The target is the phage-derived Gp49-like protein (DUF891) from Eubacteriales.

Target sequence: MLLKQIYTYCNESGVSQVLEFLKHSDDKIKKKFKYQLNILVAENRILCEPHVKHFIIERYRMFYEFRIKISKKIVRIIFCERDDNIVLLHAFYKHDKRDTEKALECALKIYEHLENDSLLPFQYLCEVMLK

Starting minibinder: MTPQEVIELVEEYAERPERIYELIEILKQELAEATDPADRQALEAAVEYLEIVKDWDESKRDEDDEGKAKTLASEIYFLARYLKMIAQ

Modelled complex:
């Protein structure tokens, strides 16, 4: 069985919205996400609820979201699978269901034009594993 | 307290999640006295994760999104899964 790798989408300027979101987020949000990623990689499978939700509506069935609730903030990180690997697409703060719908439409636009050369290895995981 | 002992204690408290503050205090006391690197690694991760879980104000923002998942016990079990991963 091949090990899943984690990638993040980068736009035409080479910027990963997910990385930029995390850089500016509270340390507890970063730490919680690192715990989720560490377990996903160690178990080599996508997590279940309440940590990860798989969207079941047809339009968004390719998408999953990591779910993080820290310090009165709700964070969602939308991702998909590509060749059995994880591709992080878009991160956002959730205040209501409209935020989720907007984020899913954003992720869909990325997904429709997703190419291998727009993927950057996500190195957050290596720091946690070494500690 | 060894990593295996930390795992067992965490799993015990997952059955009684209302006592999470007792668990945190026990682990902090053990961490303050621990010297073995593996013991410290397990205790530090457990304290860090449980402090993150403790600080959540879940009653206000997540009602319509939650799907009624019971989160505190599941978070404590998730910590146990993490501790097992690093203890090997």
């Amino acid at each position: 069985m091949l090990l899943k790798q984690i990638y993040t989408y980068c736009n035409e300027s080479g910027v990963s919205q997910v990385l930029e979101f995390l850089k500016h987020s509270d340390d507890k949000i970063k730490k919680k996400f690192k715990y989720q990623l560490n377990i996903l990689v160690a178990e080599n499978r996508i997590l279940c609820e309440p940590h990860v939700k798989h969207f079941i509506i047809e339009r968004y069935r390719m998408f999953y979201e990591f779910r993080i609730k820290i310090s009165k903030k709700i964070v969602r990180i939308i991702f998909c699978e590509r060749d059995d690997n994880i591709v992080l697409l878009h991160a956002f703060y959730k205040h209501d269901k409209r935020d989720t719908e907007k984020a899913l439409e954003c992720a869909l636009k990325i997904y429709e034009h997703l190419e291998n050369d727009s993927l950057l290895p996500f190195q957050y995981l290596c720091e946690v594993m070494l500690k | 307290m060894t990593p295996q002992e930390v795992i067992e204690l965490v799993e015990e408290y997952a059955e009684r999640p209302e006592r999470i503050y007792e668990l945190i205090e026990i682990l902090k006391q053990e961490l303050a006295e621990a010297t073995d690197p593996a013991d410290r690694q397990a205790l530090e991760a457990a304290v860090e994760y449980l402090e993150i879980v403790k600080d959540w104000d879940e009653s206000k923002r997540d009602e319509d999104d939650e799907g009624k998942a019971k989160t505190l016990a599941s978070e404590i079990y998730f910590l146990a899964r993490y501790l097992k991963m690093i203890a090997q």

Every structure and binding effect described here comes from a prediction model, not from a laboratory measurement.

What does D57F do in the binder's loop between helices 3 and 4? The prediction is essentially unchanged. Neither Asp57 nor Phe57 makes steady contact with the target, so the starting design remains the parent sequence.

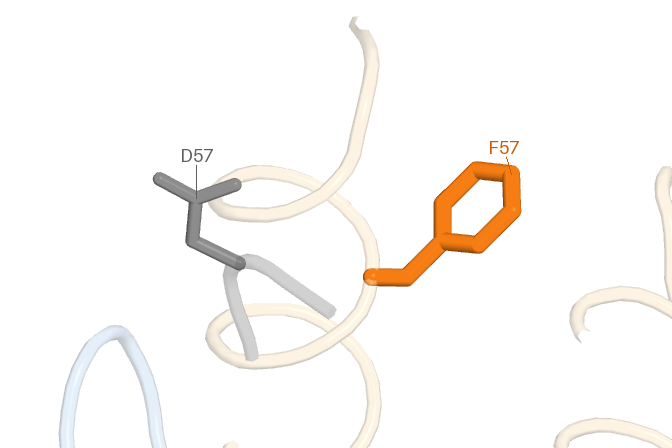
D57F, with no target residue near enough to draw; close-ups show old side chains in gray, new ones in orange and target residues in blue. The close-ups each come from a single predicted structure, whose polar contacts are dashed; some don't hold up in repeat predictions, and the text doesn't count them.

How does D62Y in the loop fare with M85Q in helix 4? The pair is a large predicted loss. Asp62 only grazes target Lys69 and Ile74, while Met85 rests against target Asn38 and Ala42. With both replaced, the model finds no convincing binding position. A polar glutamine may suit that patch less than methionine, but either swap could be responsible.

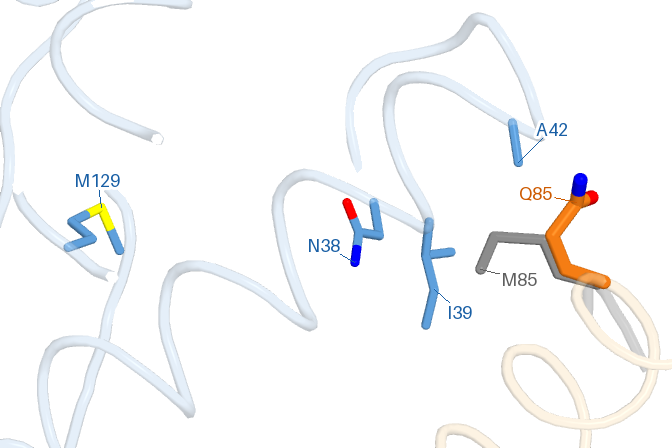
M85Q near target Asn38, Ile39 and Ala42.

What about I52Y in helix 3 with D64Y in the loop? This variant comes out far behind in the prediction, and its placement is uncertain. Asp64 has no lasting contact, but Ile52 nestles among target Lys28, Lys32 and Ile70. Lysine stems are greasy enough to cradle isoleucine, though perhaps too close to admit a tyrosine ring.

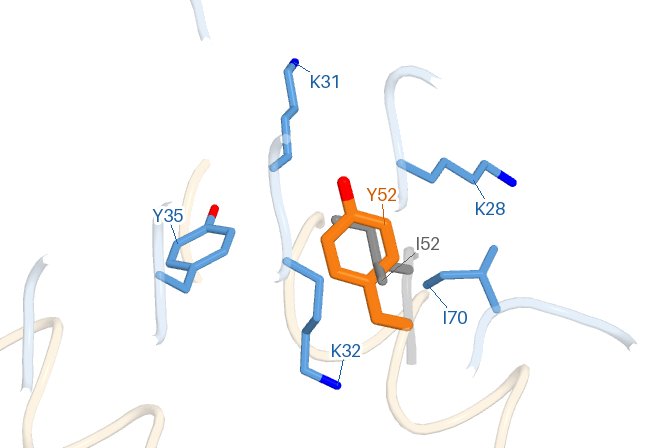
I52Y near target Lys28, Lys31, Lys32 and Ile70.

What happens with D62S in the loop and F78Y in helix 4? The result is expected to be a much weaker binder, with no reliable docked structure. Asp62 is peripheral, whereas Phe78 sits against target Gln36, Ile39, Leu47 and His51. Tyrosine adds a hydroxyl that may lack room or a hydrogen-bond partner there.

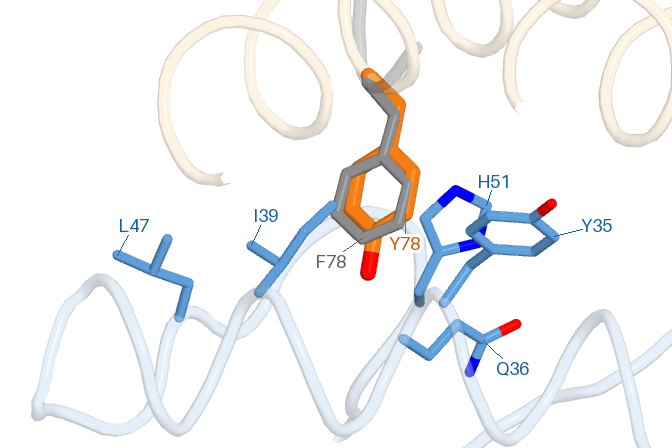
F78Y among target Gln36, Ile39, Leu47 and His51.

How do F78I and Y82H, a turn apart in helix 4, compare with the parent sequence? They bring a large predicted loss, and the model cannot settle on a complex. Tyr82 lies against target Tyr35, Asn38 and Ile39, sharing that isoleucine with Phe78. Both replacements are smaller, and histidine is more polar, so they probably cover this surface poorly.

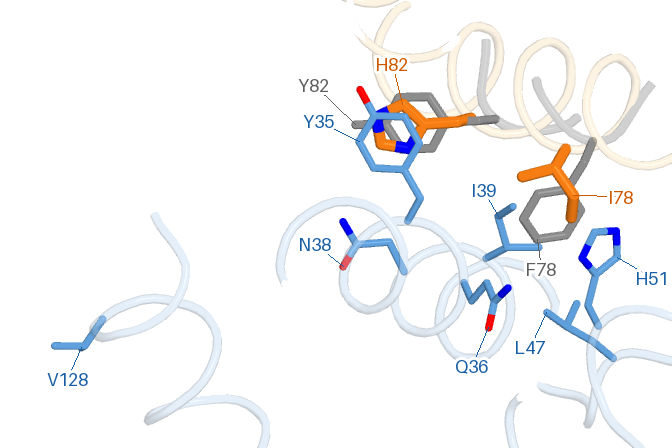
F78I and Y82H near target Tyr35, Ile39, Leu47 and His51.

What follows from Q41D in helix 3 and Y82S in helix 4? The design falls far behind in the prediction and has no dependable placement. Gln41 makes no steady target contact, so suspicion falls on losing the Tyr82 ring that covers target Tyr35 and Ile39. Aspartate could also unsettle the binder's helix.

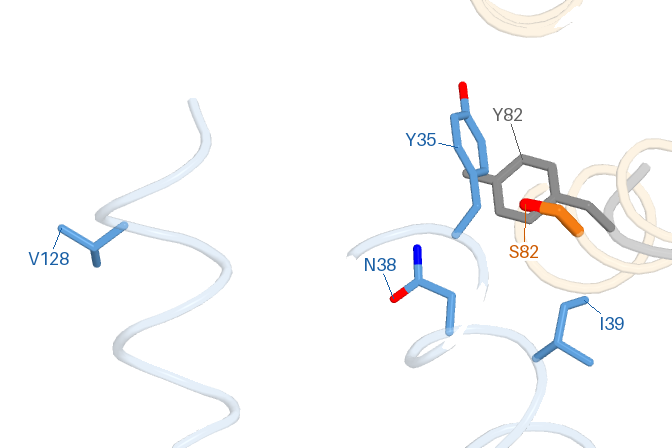
Y82S near target Tyr35, Asn38 and Ile39.

What if E48Y in helix 3 joins E75Y in helix 4? The predicted loss is large, and the binding arrangement becomes unclear. Glu48 forms a salt bridge with target Lys31 and a hydrogen bond to target Tyr35, while Glu75 pairs with target Lys32. Neutral tyrosines cannot supply the negative charge that complements these lysines.

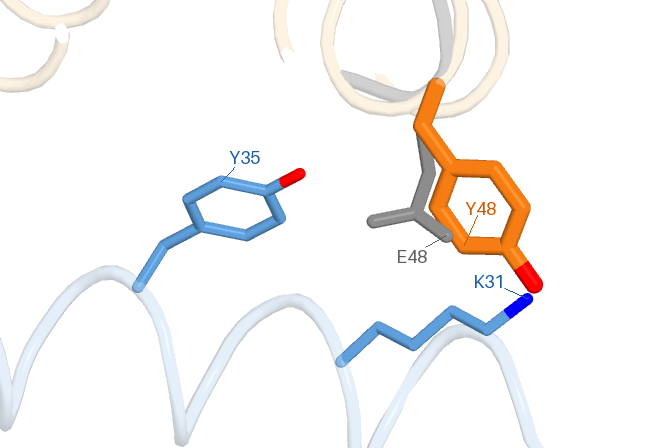
E48Y beside target Lys31 and Tyr35, with the variant laid onto the earlier design's pose.

What does A69P do in the loop? It comes out ahead in the prediction and becomes the parent sequence. Ala69 has no steady contact and Pro69 merely brushes target Pro50, but the whole binder shifts. Its Asp57 and Lys60 gain backbone hydrogen bonds with target Lys69, and its Lys68 meets target Glu49. In exchange, the salt bridge from binder Asp55 to target Lys28 goes, as do the contacts of binder Ser74 with target Pro50 and binder Tyr82 with target Asn38. Proline restricts the backbone, so it may hold the loop in a helpful shape.

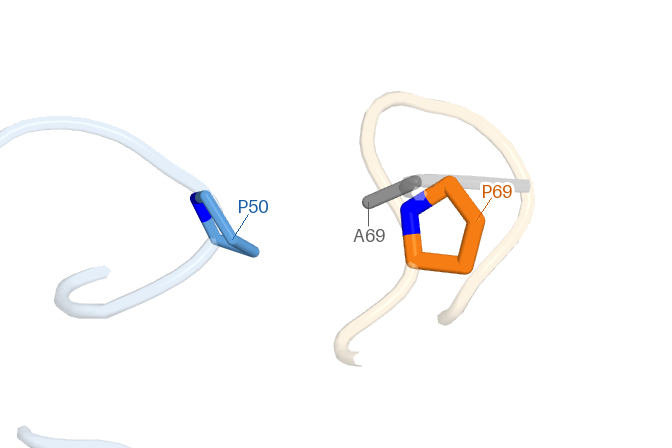
A69P beside target Pro50.

How does E48P in helix 3 work with K68Y in the loop? The variant is expected to be a far weaker binder. Tyr68 gives up the lysine's contact with target Pro50 but reaches target Lys53 and forms hydrogen bonds with target Glu49 and Arg67. Pro48 loses the salt bridge to target Lys31 and the hydrogen bond to target Tyr35, which now bonds with binder Ala45. That trade, along with proline's tendency to disrupt helices, plausibly outweighs the new contacts.

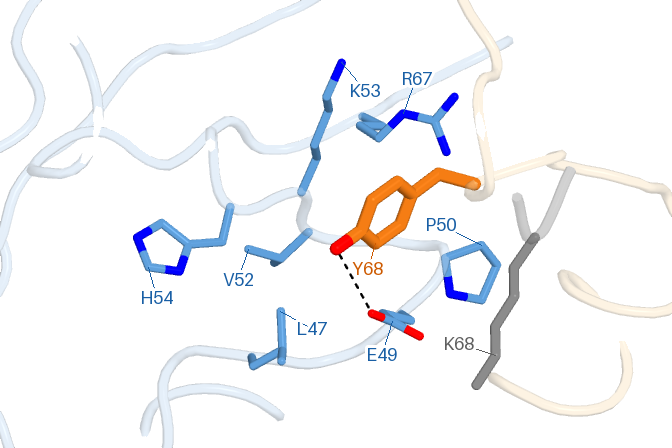
K68Y near target Glu49, Pro50, Lys53 and Arg67.

Where do I52Q in helix 3 and K70L in the loop leave the design? It comes out behind in the prediction. Gln52 still touches target Lys28 and Lys31, but is more polar than isoleucine. Leu70 removes a positive charge near target Lys32 and lies against target Pro50 and Ile68, giving up hydrogen bonds to target His51 and the Arg67 backbone. Binder Glu48 and Phe78 also lose their packing against target Tyr35. Either swap could carry the cost.

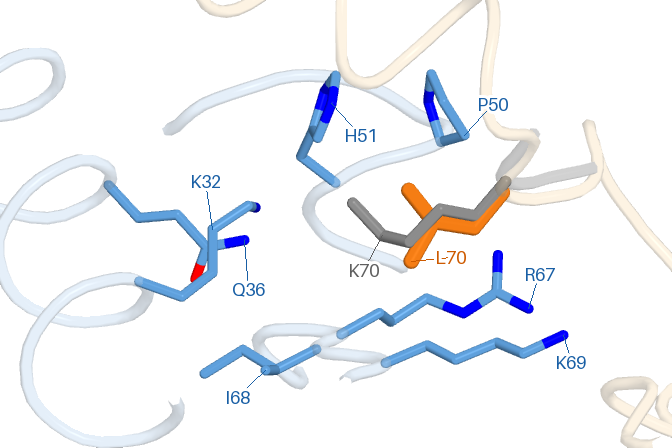
K70L near target Lys32, Pro50, His51 and Arg67.

What about I52Y in helix 3 alongside K60Q in the loop? A large predicted loss follows, with no trustworthy placement. Lys60 touches target Lys72 and makes a backbone hydrogen bond with target Lys69, a bond glutamine could in principle keep. That makes the bulky Tyr52, replacing an isoleucine set against target Lys28 and Lys31, the likelier cause.

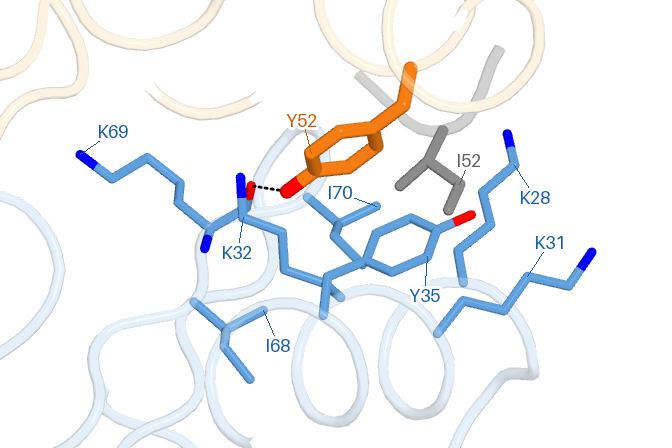
I52Y near target Lys28, Lys31, Lys32 and Tyr35.

How do I52Q and F78Y behave together, one on each helix? They land far behind in the prediction, and the model cannot dock the binder with confidence. Both add polar groups at greasy contacts: Ile52 against the target's lysine stems, and Phe78 against target Ile39 and Leu47. Their separate effects remain unknown.

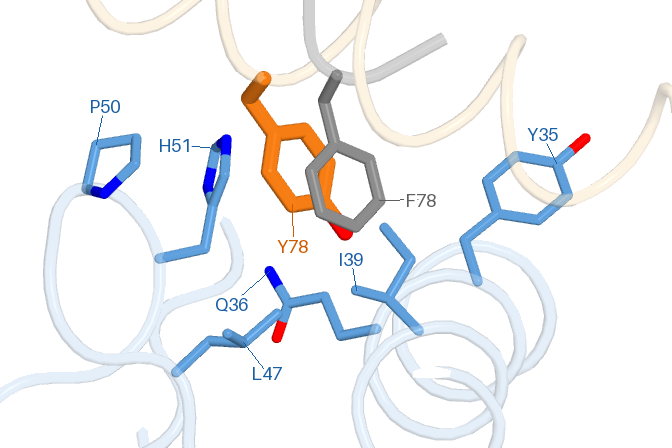
F78Y among target Tyr35, Ile39, Leu47 and His51.

What comes of the neighboring helix 3 swaps E51K and I52Y? This design is expected to be a much weaker binder. Lys51 loses the glutamate's faint contact with target Lys28 and adds positive charge near a lysine-rich surface. Tyr52 still meets target Lys28 and Lys31, but binder Glu48 loses both its hydrogen bond and its packing with target Tyr35. The larger ring may be disturbing that arrangement.

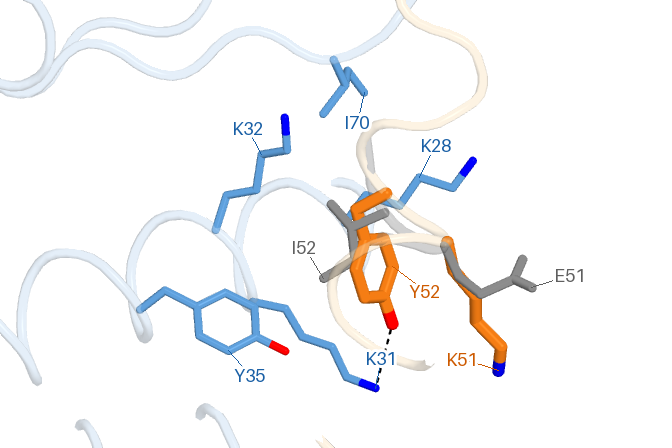
I52Y and E51K near target Lys28, Lys31 and Tyr35.

What happens when K60E accompanies K70L in the loop? The pair gives a predicted gain, and both swaps enter the parent sequence. Glu60 keeps the backbone hydrogen bond with target Lys69 and the contact with target Lys72, now with a complementary charge. Leu70 stays against target Pro50 and Arg67, losing the lysine's hydrogen bonds but also its like-charge encounter with target Lys32. Less repulsion is a plausible explanation. The result also casts suspicion on I52Q in the earlier K70L trial, though no swap is isolated.

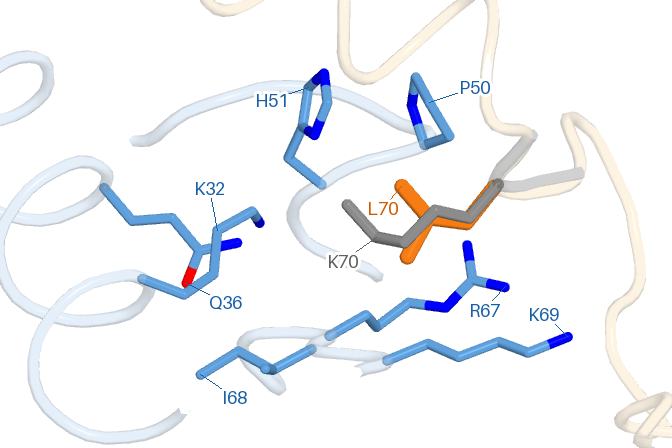
K70L near target Lys32, Pro50, Arg67 and Ile68.

And the loop swaps W56L and K68E? They come out ahead in the prediction, and both are carried forward. Leu56 touches target Lys69 as tryptophan does. Glu68, like the lysine, makes backbone hydrogen bonds with target Glu49 and Arg67 and rests on target Pro50. The differences appear elsewhere: binder Glu51, Asp57 and Asp64 gain backbone-mediated hydrogen bonds with target Lys28, Ser71 and Lys97, respectively, while binder Phe78 leaves target Tyr35. A more negative loop may sit better on this largely positive surface, although W56L could contribute too.

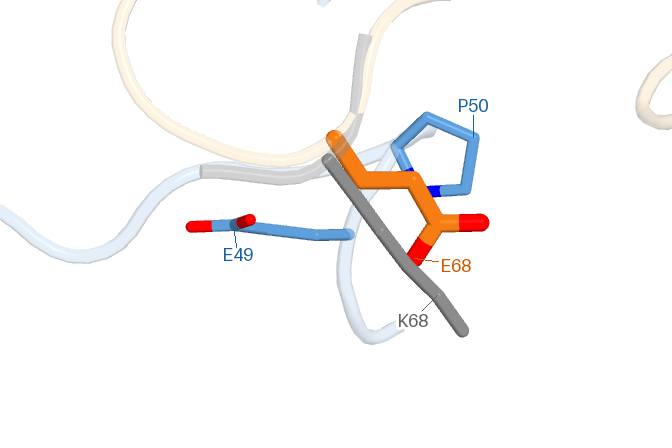
K68E beside target Glu49 and Pro50.

Does A87D, at the end of helix 4, make a difference? The prediction stays about level, and the parent sequence stands. Neither residue holds a contact with the target, so the added charge has no steady partner.

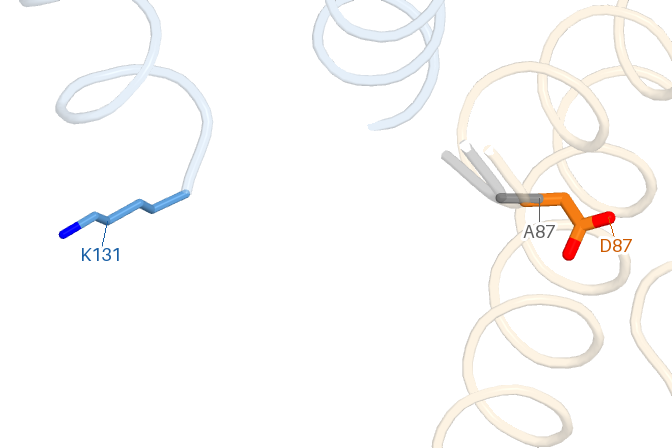
A87D with target Lys131.

What about A87S at the same spot? There is no appreciable predicted gain or loss, and the swap is not kept. Serine makes no lasting contact either, suggesting a tolerant position outside the interface.

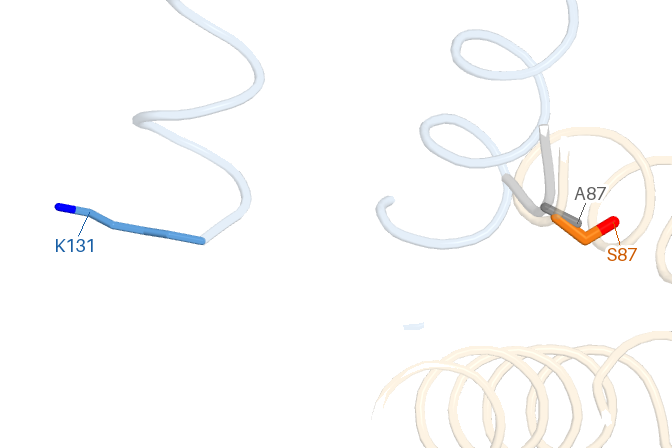
A87S with target Lys131.

How do L70Q in the loop and Y77R in helix 4 fare? They roughly tie with the parent sequence in the prediction and are not adopted. Position 77 makes no steady target contact with either residue. Gln70 trades the leucine's packing against target Arg67 and Ile68 for hydrogen bonds to target Lys32 and the backbones of target Pro50 and Arg67. Binder Glu75 gains a hydrogen bond to target His51, but binder Glu51 and Asp57 lose theirs to target Lys28 and Ser71. These changes may simply cancel.

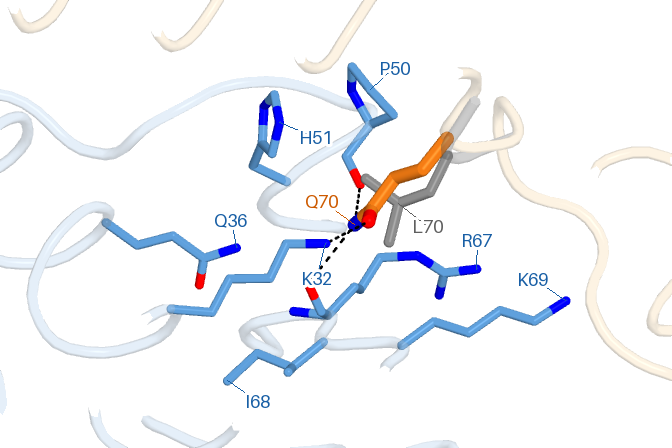
L70Q near target Lys32, Pro50, Arg67 and Ile68.

The best design carries W56L, K60E, K68E, A69P and K70L, all in the loop. It is expected to be a far stronger binder than the starting design, and its interface is modelled with confidence.

Final sequence: MTPQEVIELVEEYAERPERIYELIEILKQELAEATDPADRQALEAAVEYLEIVKDLDESERDEDDEGEPLTLASEIYFLARYLKMIAQ

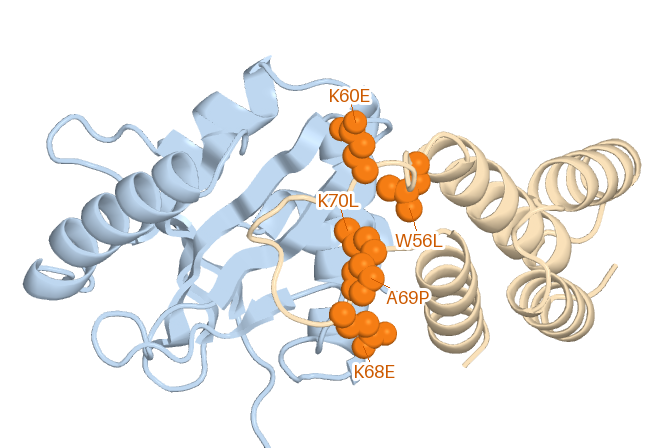
The final complex, with the target in pale blue, the binder in pale orange and the side chains that differ from the start as orange spheres.

The predictions favor a binder that combines greasy helical contacts with acidic partners for the target's lysines and arginines. On helix 4, Phe78, Tyr82 and Met85 cover the patch around target Ile39. On helix 3, Tyr49 and a compact, nonpolar Ile52 lie against target Tyr35 and its neighboring lysines. Binder Glu48, Glu75 and Arg81 pair with target Lys31, Lys32 and Glu43, respectively.

In the loop, the predictions favor proline at 69, glutamates at 60 and 68, leucine at 56, and an uncharged leucine or glutamine at 70. Binder Asp65 bridges target Arg67 and Arg76, while Asp62 and Asp64 meet target Lys94. Positions 57 and 87 tolerate the swaps tried.

The predictions argue against bulky or polar residues at 52, replacing the rings at 78 and 82, and removing the acid at 48, though all of these warnings come from paired swaps. Positive charge facing the target's lysines also looks best avoided.